Antibody substitutions at the surface of CdiI

The target, immunity protein CdiI from Burkholderia pseudomallei: MNIDLQRRYDSSDDFFSLGGSVVMKLSADAAIAVCERAGQHGLVVARIEGGIWHFPGFEARLDCIWDGIDPPVDVGVAEQNNLAAAEFVRSESQEHDVFVVTAPEITGW

The starting antibody Fv: VH: EVQLVQSGAEVKKPGESLKISCKGSGYSFSIFWVGWVRQMPGKGLEWMGIIYPVLSVIRYSPSFQGQVTISADKSISTAYLQWSSLKASDTAMYYCARRNRLNFYEILFGYWGQGTLVTVSS VL: QSVLTQPPSVSGAPGQRVTISCTGSSSNIGAGNSVHWYQQLPGTAPKLLIYGNNNRLSGVPDRFSGSKSGTSASLAITGLQSEDEADYYCQSSDSSSITVVFGGGTKLTVL

Here is the predicted structure of the unmutated complex.
Amino acid sequence: MNIDLQRRYDSSDDFFSLGGSVVMKLSADAAIAVCERAGQHGLVVARIEGGIWHFPGFEARLDCIWDGIDPPVDVGVAEQNNLAAAEFVRSESQEHDVFVVTAPEITGW
Amino acid sequence: EVQLVQSGAEVKKPGESLKISCKGSGYSFSIFWVGWVRQMPGKGLEWMGIIYPVLSVIRYSPSFQGQVTISADKSISTAYLQWSSLKASDTAMYYCARRNRLNFYEILFGYWGQGTLVTVSS
Amino acid sequence: QSVLTQPPSVSGAPGQRVTISCTGSSSNIGAGNSVHWYQQLPGTAPKLLIYGNNNRLSGVPDRFSGSKSGTSASLAITGLQSEDEADYYCQSSDSSSITVVFGGGTKLTVL
Repeated sequence: MNIDLQRRYDSSDDFFSLGGSVVMKLSADAAIAVCERAGQHGLVVARIEGGIWHFPGFEARLDCIWDGIDPPVDVGVAEQNNLAAAEFVRSESQEHDVFVVTAPEITGW
Repeated sequence: EVQLVQSGAEVKKPGESLKISCKGSGYSFSIFWVGWVRQMPGKGLEWMGIIYPVLSVIRYSPSFQGQVTISADKSISTAYLQWSSLKASDTAMYYCARRNRLNFYEILFGYWGQGTLVTVSS
Repeated sequence: QSVLTQPPSVSGAPGQRVTISCTGSSSNIGAGNSVHWYQQLPGTAPKLLIYGNNNRLSGVPDRFSGSKSGTSASLAITGLQSEDEADYYCQSSDSSSITVVFGGGTKLTVL
């Protein structure tokens, strides 16, 4: 299955099933769920880029960029980091409505 | 609005200890990396190191490893730079700055504190 | 010690164009890492001016522009004004050491 690059996804399930890291555009709610569930999927959220959705793409915003910790990390470190990533999306969701999440494996890129 | 407010200027003698501070406001302090940058009188900018407060992860530039201590107190949204024994060569302006990344390898500093002048003279 | 090389100074008359070079190596700019530019006015903290090679921050005049090619980058200032007199620093990342690297700084004088 291929990710639709012109679509903003509303489900974290699509992120994990399609391998959404780096490429999938997510709604705020989906991005929060991705961050909160990433540890269970063996992932660490290394970066979030957000902005304003303008079908069929998005306007990236410099004031809506967050970076976490790079792998390799253990599960506990990844889970703490991923909750910080979720907090970032929540804090930005009033002004920004699309997010791209970069979430490599905790063992490495 | 994002702000980084640093502690005031310091005049010290060699051998004394010092801890300077950088308080963040207008954002979730603990989830962003905060870096320290030195500027010696009449010289350029030198990256000293960086801290991720939520995890207490600290990384030093090789030139500053073992020379200073970087720390943070999340409960008061404050990062610190600390010397156990100052040298005259530590005389410089010290800035804190909040890190942002554009991608895996690209780090930039979008928000800077006003600077703390440290003067160490006998 | 700076990893990125900048000229120590440049000068120009009001209204003219000046450029400030930033030369790196294969482990930083040449590895594909972007270049960012900071302006430091006398007595103040550095301020981010250009990021990601050529993107101006909000509020930065369009007479400031950046470019990158190979292992080098350049900041161009057109329509030079007296308030542009400042120190300018380029900054990139080093892929081999995973560190932040700054240029040595360039003092711009407006004649």

The site centres on target Ile65, Trp66 and Asp67, a strand flanked by loops bearing Leu62, Gly68, Ile69 and Asp70. Target Arg47, Trp109 and a helical face from Val77 to Ser91 complete it. Residues are numbered sequentially along each chain.

None of these antibodies has been made or assayed; all structures and binding effects are predictions.

What does heavy p.Arg99Tyr do in CDR-H3? Predicted binding stays about the same, and the starting design remains the baseline. Arginine forms a salt bridge with target Asp67, which tyrosine only grazes. Heavy Trp33 also loses contacts, but new packing of heavy Val54 on target Ala84 and heavy Leu102 on target Ile65 may compensate.

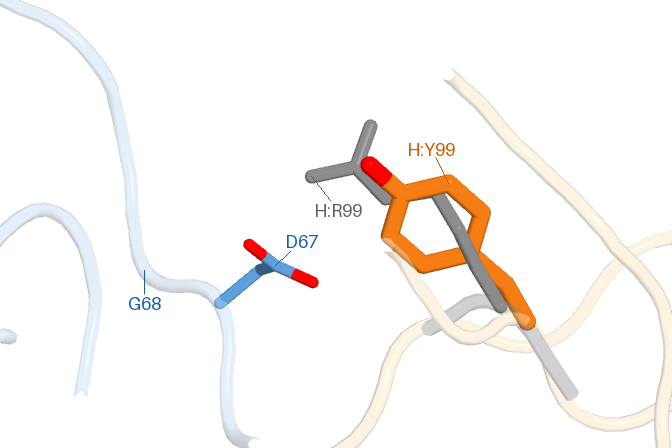
Heavy p.Arg99Tyr, with the old side chain gray, the new one orange, and target Asp67 and Gly68 blue. These views use one predicted model apiece and draw its polar contacts as dashes; the discussion ignores those that don't recur across predictions.

How do heavy p.Leu102Ser and p.Asn103Glu fare together? They are predicted to weaken binding greatly and are dropped. In the baseline, Leu102 makes a backbone hydrogen bond to target Arg47, which Asn103 just brushes. The mutant has no reliable modelled placement, so its contacts are unknown, and this pair alone cannot separate the two effects.

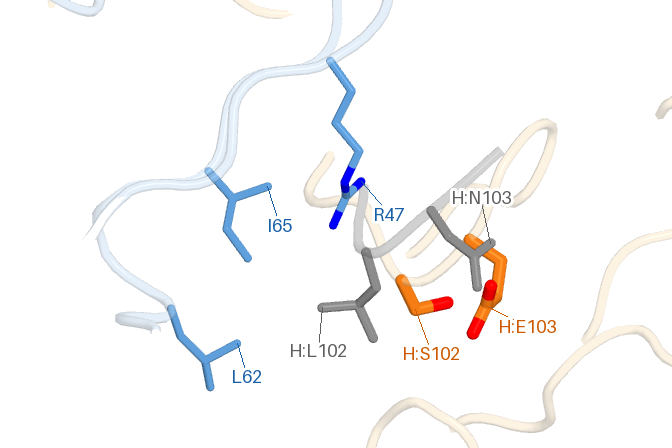
Heavy p.Leu102Ser and p.Asn103Glu with target Arg47, Leu62 and Ile65.

What follows from heavy p.Arg99Lys? Predicted binding weakens sharply, so arginine stays. Lysine keeps the charge but lacks the forked guanidinium group that pairs with target Asp67, and the antibody can no longer be placed with confidence. Since tyrosine is tolerated here, losing the salt bridge cannot by itself explain this.

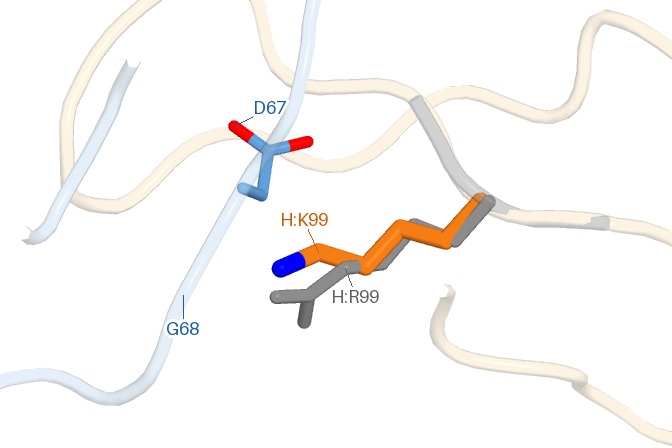
Heavy p.Arg99Lys with target Asp67 and Gly68.

What happens when heavy p.Tyr52Phe accompanies p.Arg101Leu? The pair is predicted to weaken binding and is set aside. In CDR-H2, phenylalanine still rests on target Gly68 but lacks the hydroxyl to bond with target Asn81. In CDR-H3, leucine gains contact with target Arg47 but gives up the salt bridge to target Asp70. Either polar loss could matter.

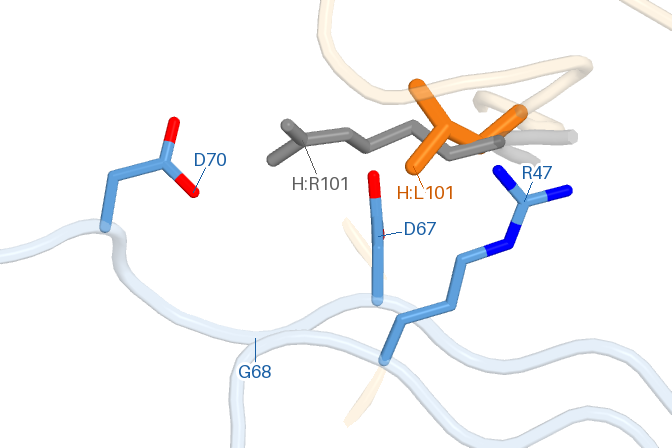
Heavy p.Arg101Leu with target Arg47, Asp67 and Asp70.

How does heavy p.Phe32Val, in CDR-H1, affect binding? A large weakening is predicted, and phenylalanine is retained. Its ring lies against target Trp66 and Phe88, whereas the mutant yields no dependable arrangement. Valine is probably too short to cover this aromatic patch.

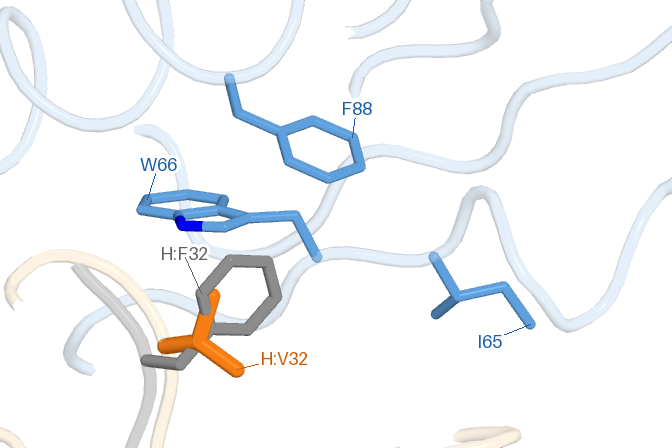
Heavy p.Phe32Val with target Trp66 and Phe88.

What about heavy p.Asn100Leu combined with p.Arg101Leu? This mutant is predicted to bind far more weakly, leaving the baseline unchanged. Asn100 only skims target Leu62, Ile65 and Asp67, while Arg101 makes a backbone hydrogen bond to target Asp67 and a salt bridge to Asp70. The mutant's contacts are uncertain. Removing a positive charge beside two acids is a plausible cause, though it is not isolated here.

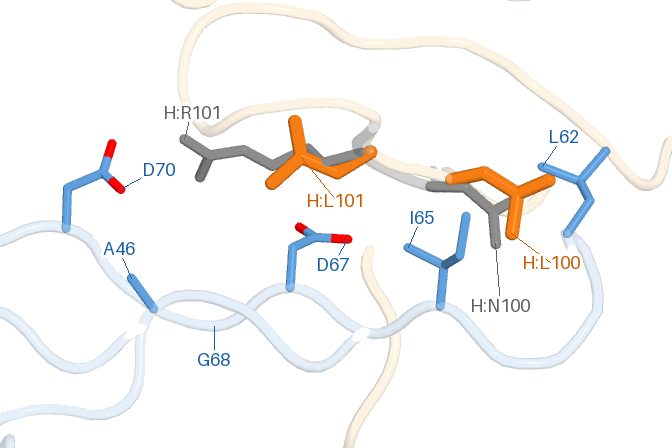
Heavy p.Asn100Leu and p.Arg101Leu with target Leu62, Ile65, Asp67 and Asp70.

What does heavy p.Asn103Glu do alone? It is predicted to strengthen binding slightly and enters the baseline. Like asparagine, glutamate hardly reaches target Arg47, and heavy Phe104 loses its packing on target Asp70. No new contact explains the gain, although distant attraction to the arginine might. The earlier setback with this substitution now points to heavy p.Leu102Ser, alone or in combination.

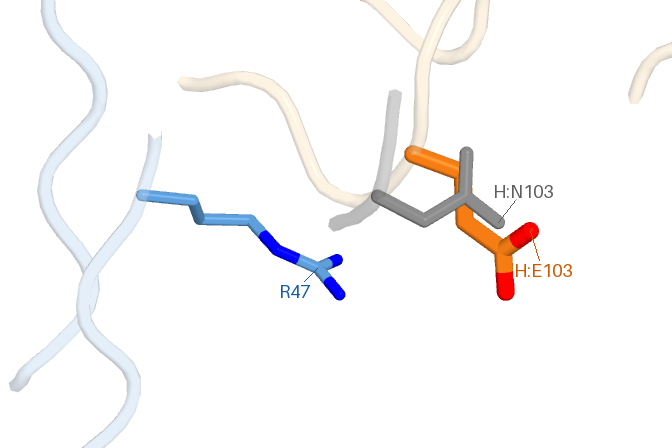
Heavy p.Asn103Glu with target Arg47.

How does heavy p.Val57Phe fare in CDR-H2? It probably weakens predicted binding and is not kept. The ring preserves valine's contact with target Ile69 and reaches Val77, and heavy Arg101 gains a salt bridge to target Asp67. However, heavy Trp33 loses hydrogen bonds to target Asp67 and Gly68, as does heavy Asn100 to target Ile65, which may outweigh those gains.

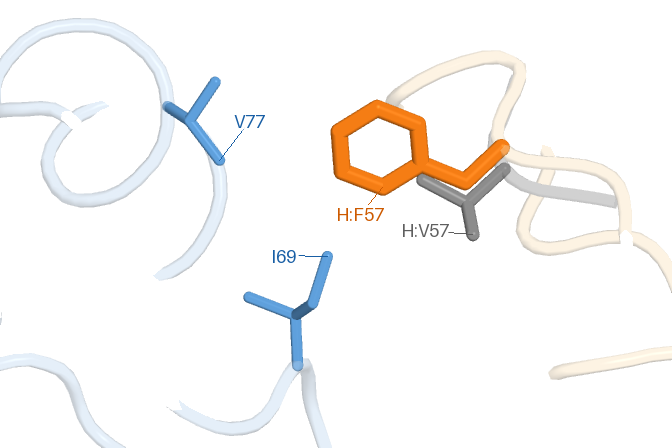
Heavy p.Val57Phe with target Ile69 and Val77.

What comes of pairing heavy p.Ser28Lys with p.Arg101Leu? Binding is predicted to weaken greatly, and both are discarded. The substitutions remove the CDR-H1 hydroxyl that bonds to target Glu87 and the charge that pairs with target Asp70, and no trustworthy complex emerges. All three mutants containing p.Arg101Leu lose ground, which casts suspicion on it without isolating it.

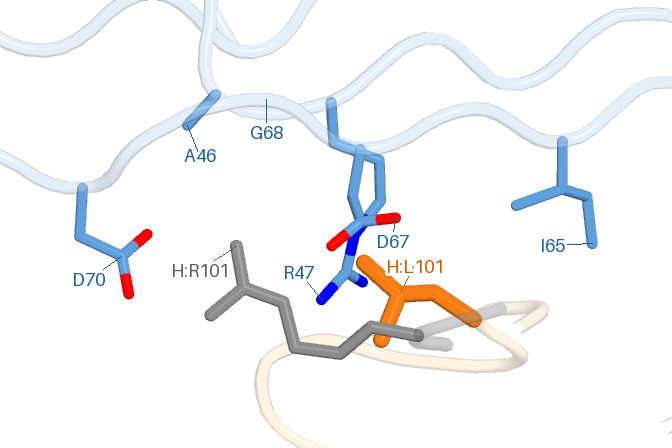
Heavy p.Arg101Leu with target Arg47, Asp67 and Asp70.

What is the effect of heavy p.Glu103Gly? It is predicted to weaken binding, so glutamate stays. Neither residue does more than graze target Arg47, but heavy Asn100, Arg101 and Leu102 each lose a hydrogen bond to the target, and heavy Arg101 sits near the like-charged Arg47. Glycine may loosen the loop while removing a balancing negative charge.

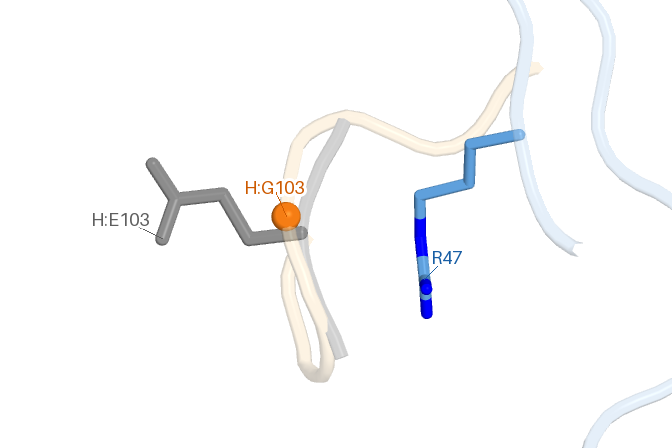
Heavy p.Glu103Gly with target Arg47.

How does heavy p.Asn100Leu fare by itself? Predicted binding strengthens, and the substitution joins heavy Glu103 in the baseline. Asparagine's hydrogen bond to the backbone of target Ile65 gives way to packing against target Leu62 and Ile65, nonpolar side chains that likely suit leucine. Its earlier pairing therefore probably suffers from p.Arg101Leu or from the combination.

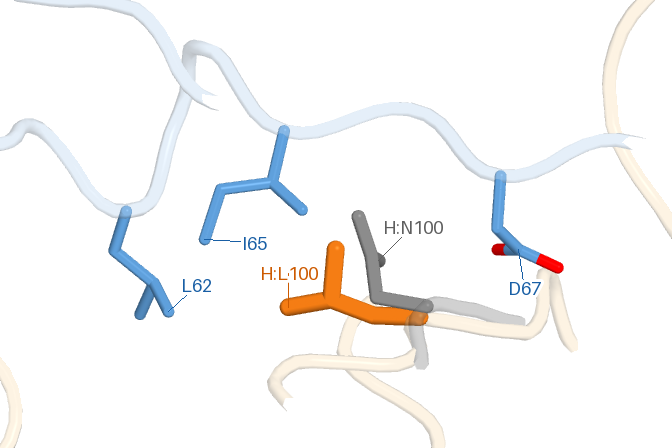
Heavy p.Asn100Leu with target Leu62, Ile65 and Asp67.

What changes with heavy p.Val54Trp in CDR-H2? Predicted binding is essentially level, and the baseline stands. Valine scarcely meets target Gln80 and Ala84, while tryptophan bonds to the Gln80 backbone and lies against target Leu83 and Ala84. In exchange, heavy Val57 leaves target Ile69 and heavy Leu102 loses its bond to target Arg47, perhaps cancelling the benefit.

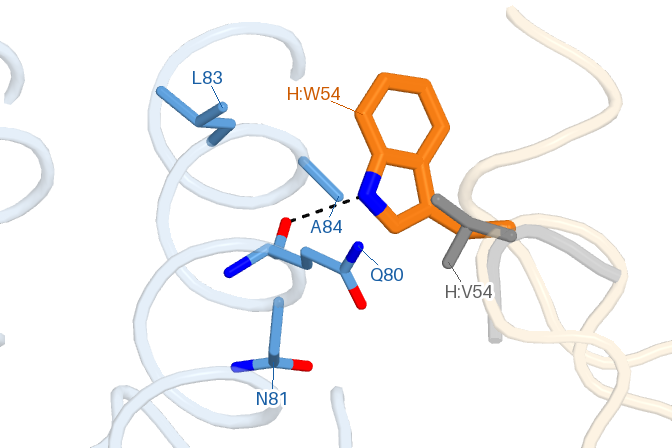
Heavy p.Val54Trp with target Gln80, Leu83 and Ala84.

What do heavy p.Phe109Ile and p.Gly110Leu do at the base of CDR-H3? They are predicted to strengthen binding greatly, and both are carried forward. Neither original residue touches the target consistently, nor does Ile109, but Leu110 settles against target Leu62 as light Leu57 loses that contact. Heavy Trp33 also gains packing on target Ile69. Better burial of Leu62 is a plausible reason, though Ile109 could contribute by reshaping the loop.

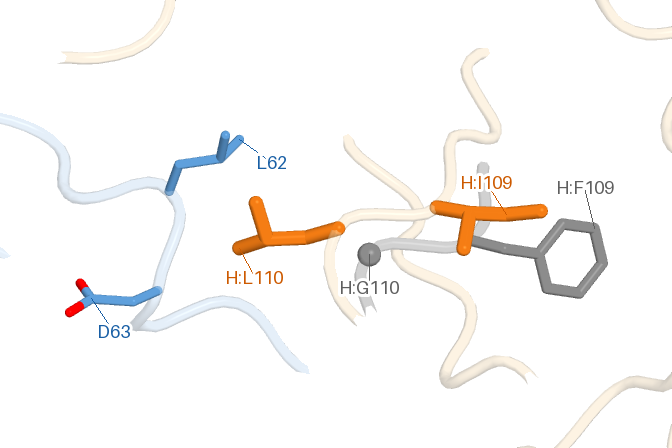
Heavy p.Phe109Ile and p.Gly110Leu with target Leu62 and Asp63.

How does CDR-H1 respond to heavy p.Ile31Tyr? Binding is predicted to weaken, so isoleucine remains. It nestles among target Trp66, Ala84, Glu87 and Phe88; tyrosine keeps the backbone hydrogen bond to Trp66 but packs against neither aromatic ring. Heavy Ser28 also loses its bond to target Glu87, and heavy Phe104 its contact with target Trp109.

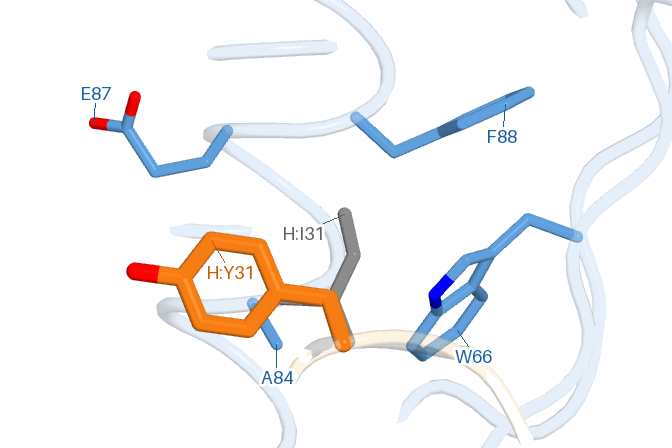
Heavy p.Ile31Tyr with target Trp66, Ala84, Glu87 and Phe88.

What happens with heavy p.Ile31Phe? Predicted binding weakens greatly, and the baseline is kept. Packing on target Trp66 and Phe88 again disappears, along with the bond from heavy Ser28 to target Glu87, despite gains elsewhere. Both results suggest that a branched aliphatic side chain fits here better than a broad ring. The contacts do not clearly explain why phenylalanine costs more than tyrosine.

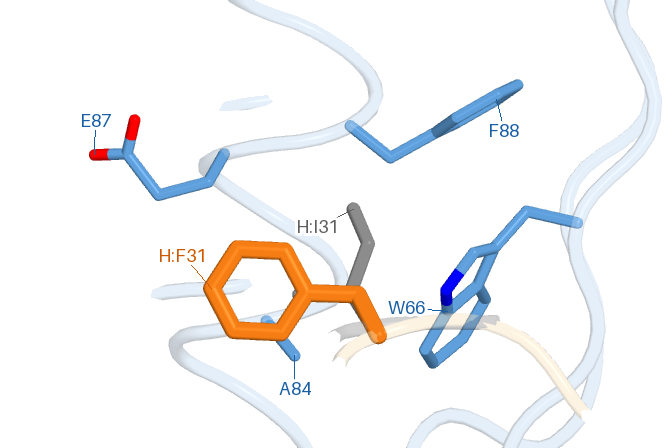
Heavy p.Ile31Phe with target Trp66, Ala84, Glu87 and Phe88.

The best design carries heavy p.Asn100Leu, p.Asn103Glu, p.Phe109Ile and p.Gly110Leu. It has a confidently modelled interface and is predicted to bind far more strongly than the start.

Its sequence: VH: EVQLVQSGAEVKKPGESLKISCKGSGYSFSIFWVGWVRQMPGKGLEWMGIIYPVLSVIRYSPSFQGQVTISADKSISTAYLQWSSLKASDTAMYYCARRLRLEFYEILILYWGQGTLVTVSS VL: QSVLTQPPSVSGAPGQRVTISCTGSSSNIGAGNSVHWYQQLPGTAPKLLIYGNNNRLSGVPDRFSGSKSGTSASLAITGLQSEDEADYYCQSSDSSSITVVFGGGTKLTVL

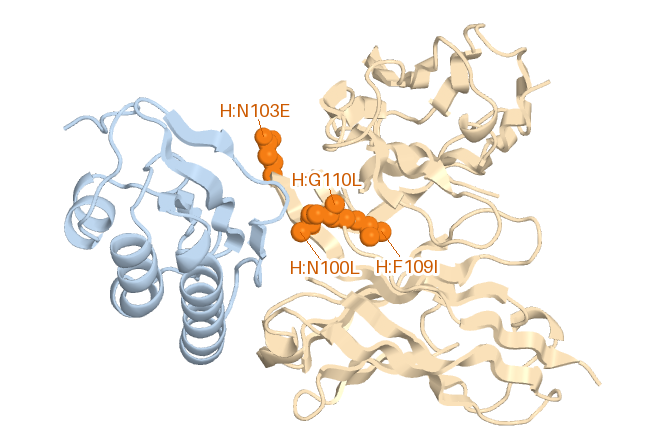
The final complex, with the target pale blue, the antibody pale orange and the changed side chains as orange spheres.

Against CdiI, the predictions favor well-fitted nonpolar side chains on two patches. Heavy Ile31 and Phe32 cover target Trp66 and Phe88, while heavy Leu100 and Leu110, the latter introduced with Ile109, join light Tyr51 around target Leu62. They also favor keeping the polar partners: heavy Trp33, Arg99 and Arg101 at target Asp67 and Asp70, heavy Tyr52 at target Asn81, and heavy Ser28 at target Glu87. Of these, only position 99 is varied alone, and it also accepts tyrosine. Near target Arg47, they favor heavy Leu102 and, slightly, Glu103.

The heavy-chain choices they disfavor are tyrosine or phenylalanine at 31, valine at 32, lysine at 99 and glycine at 103, and probably leucine at 101 and serine at 102. Larger rings at heavy 54 or 57 add local contacts but cost others, with no predicted gain.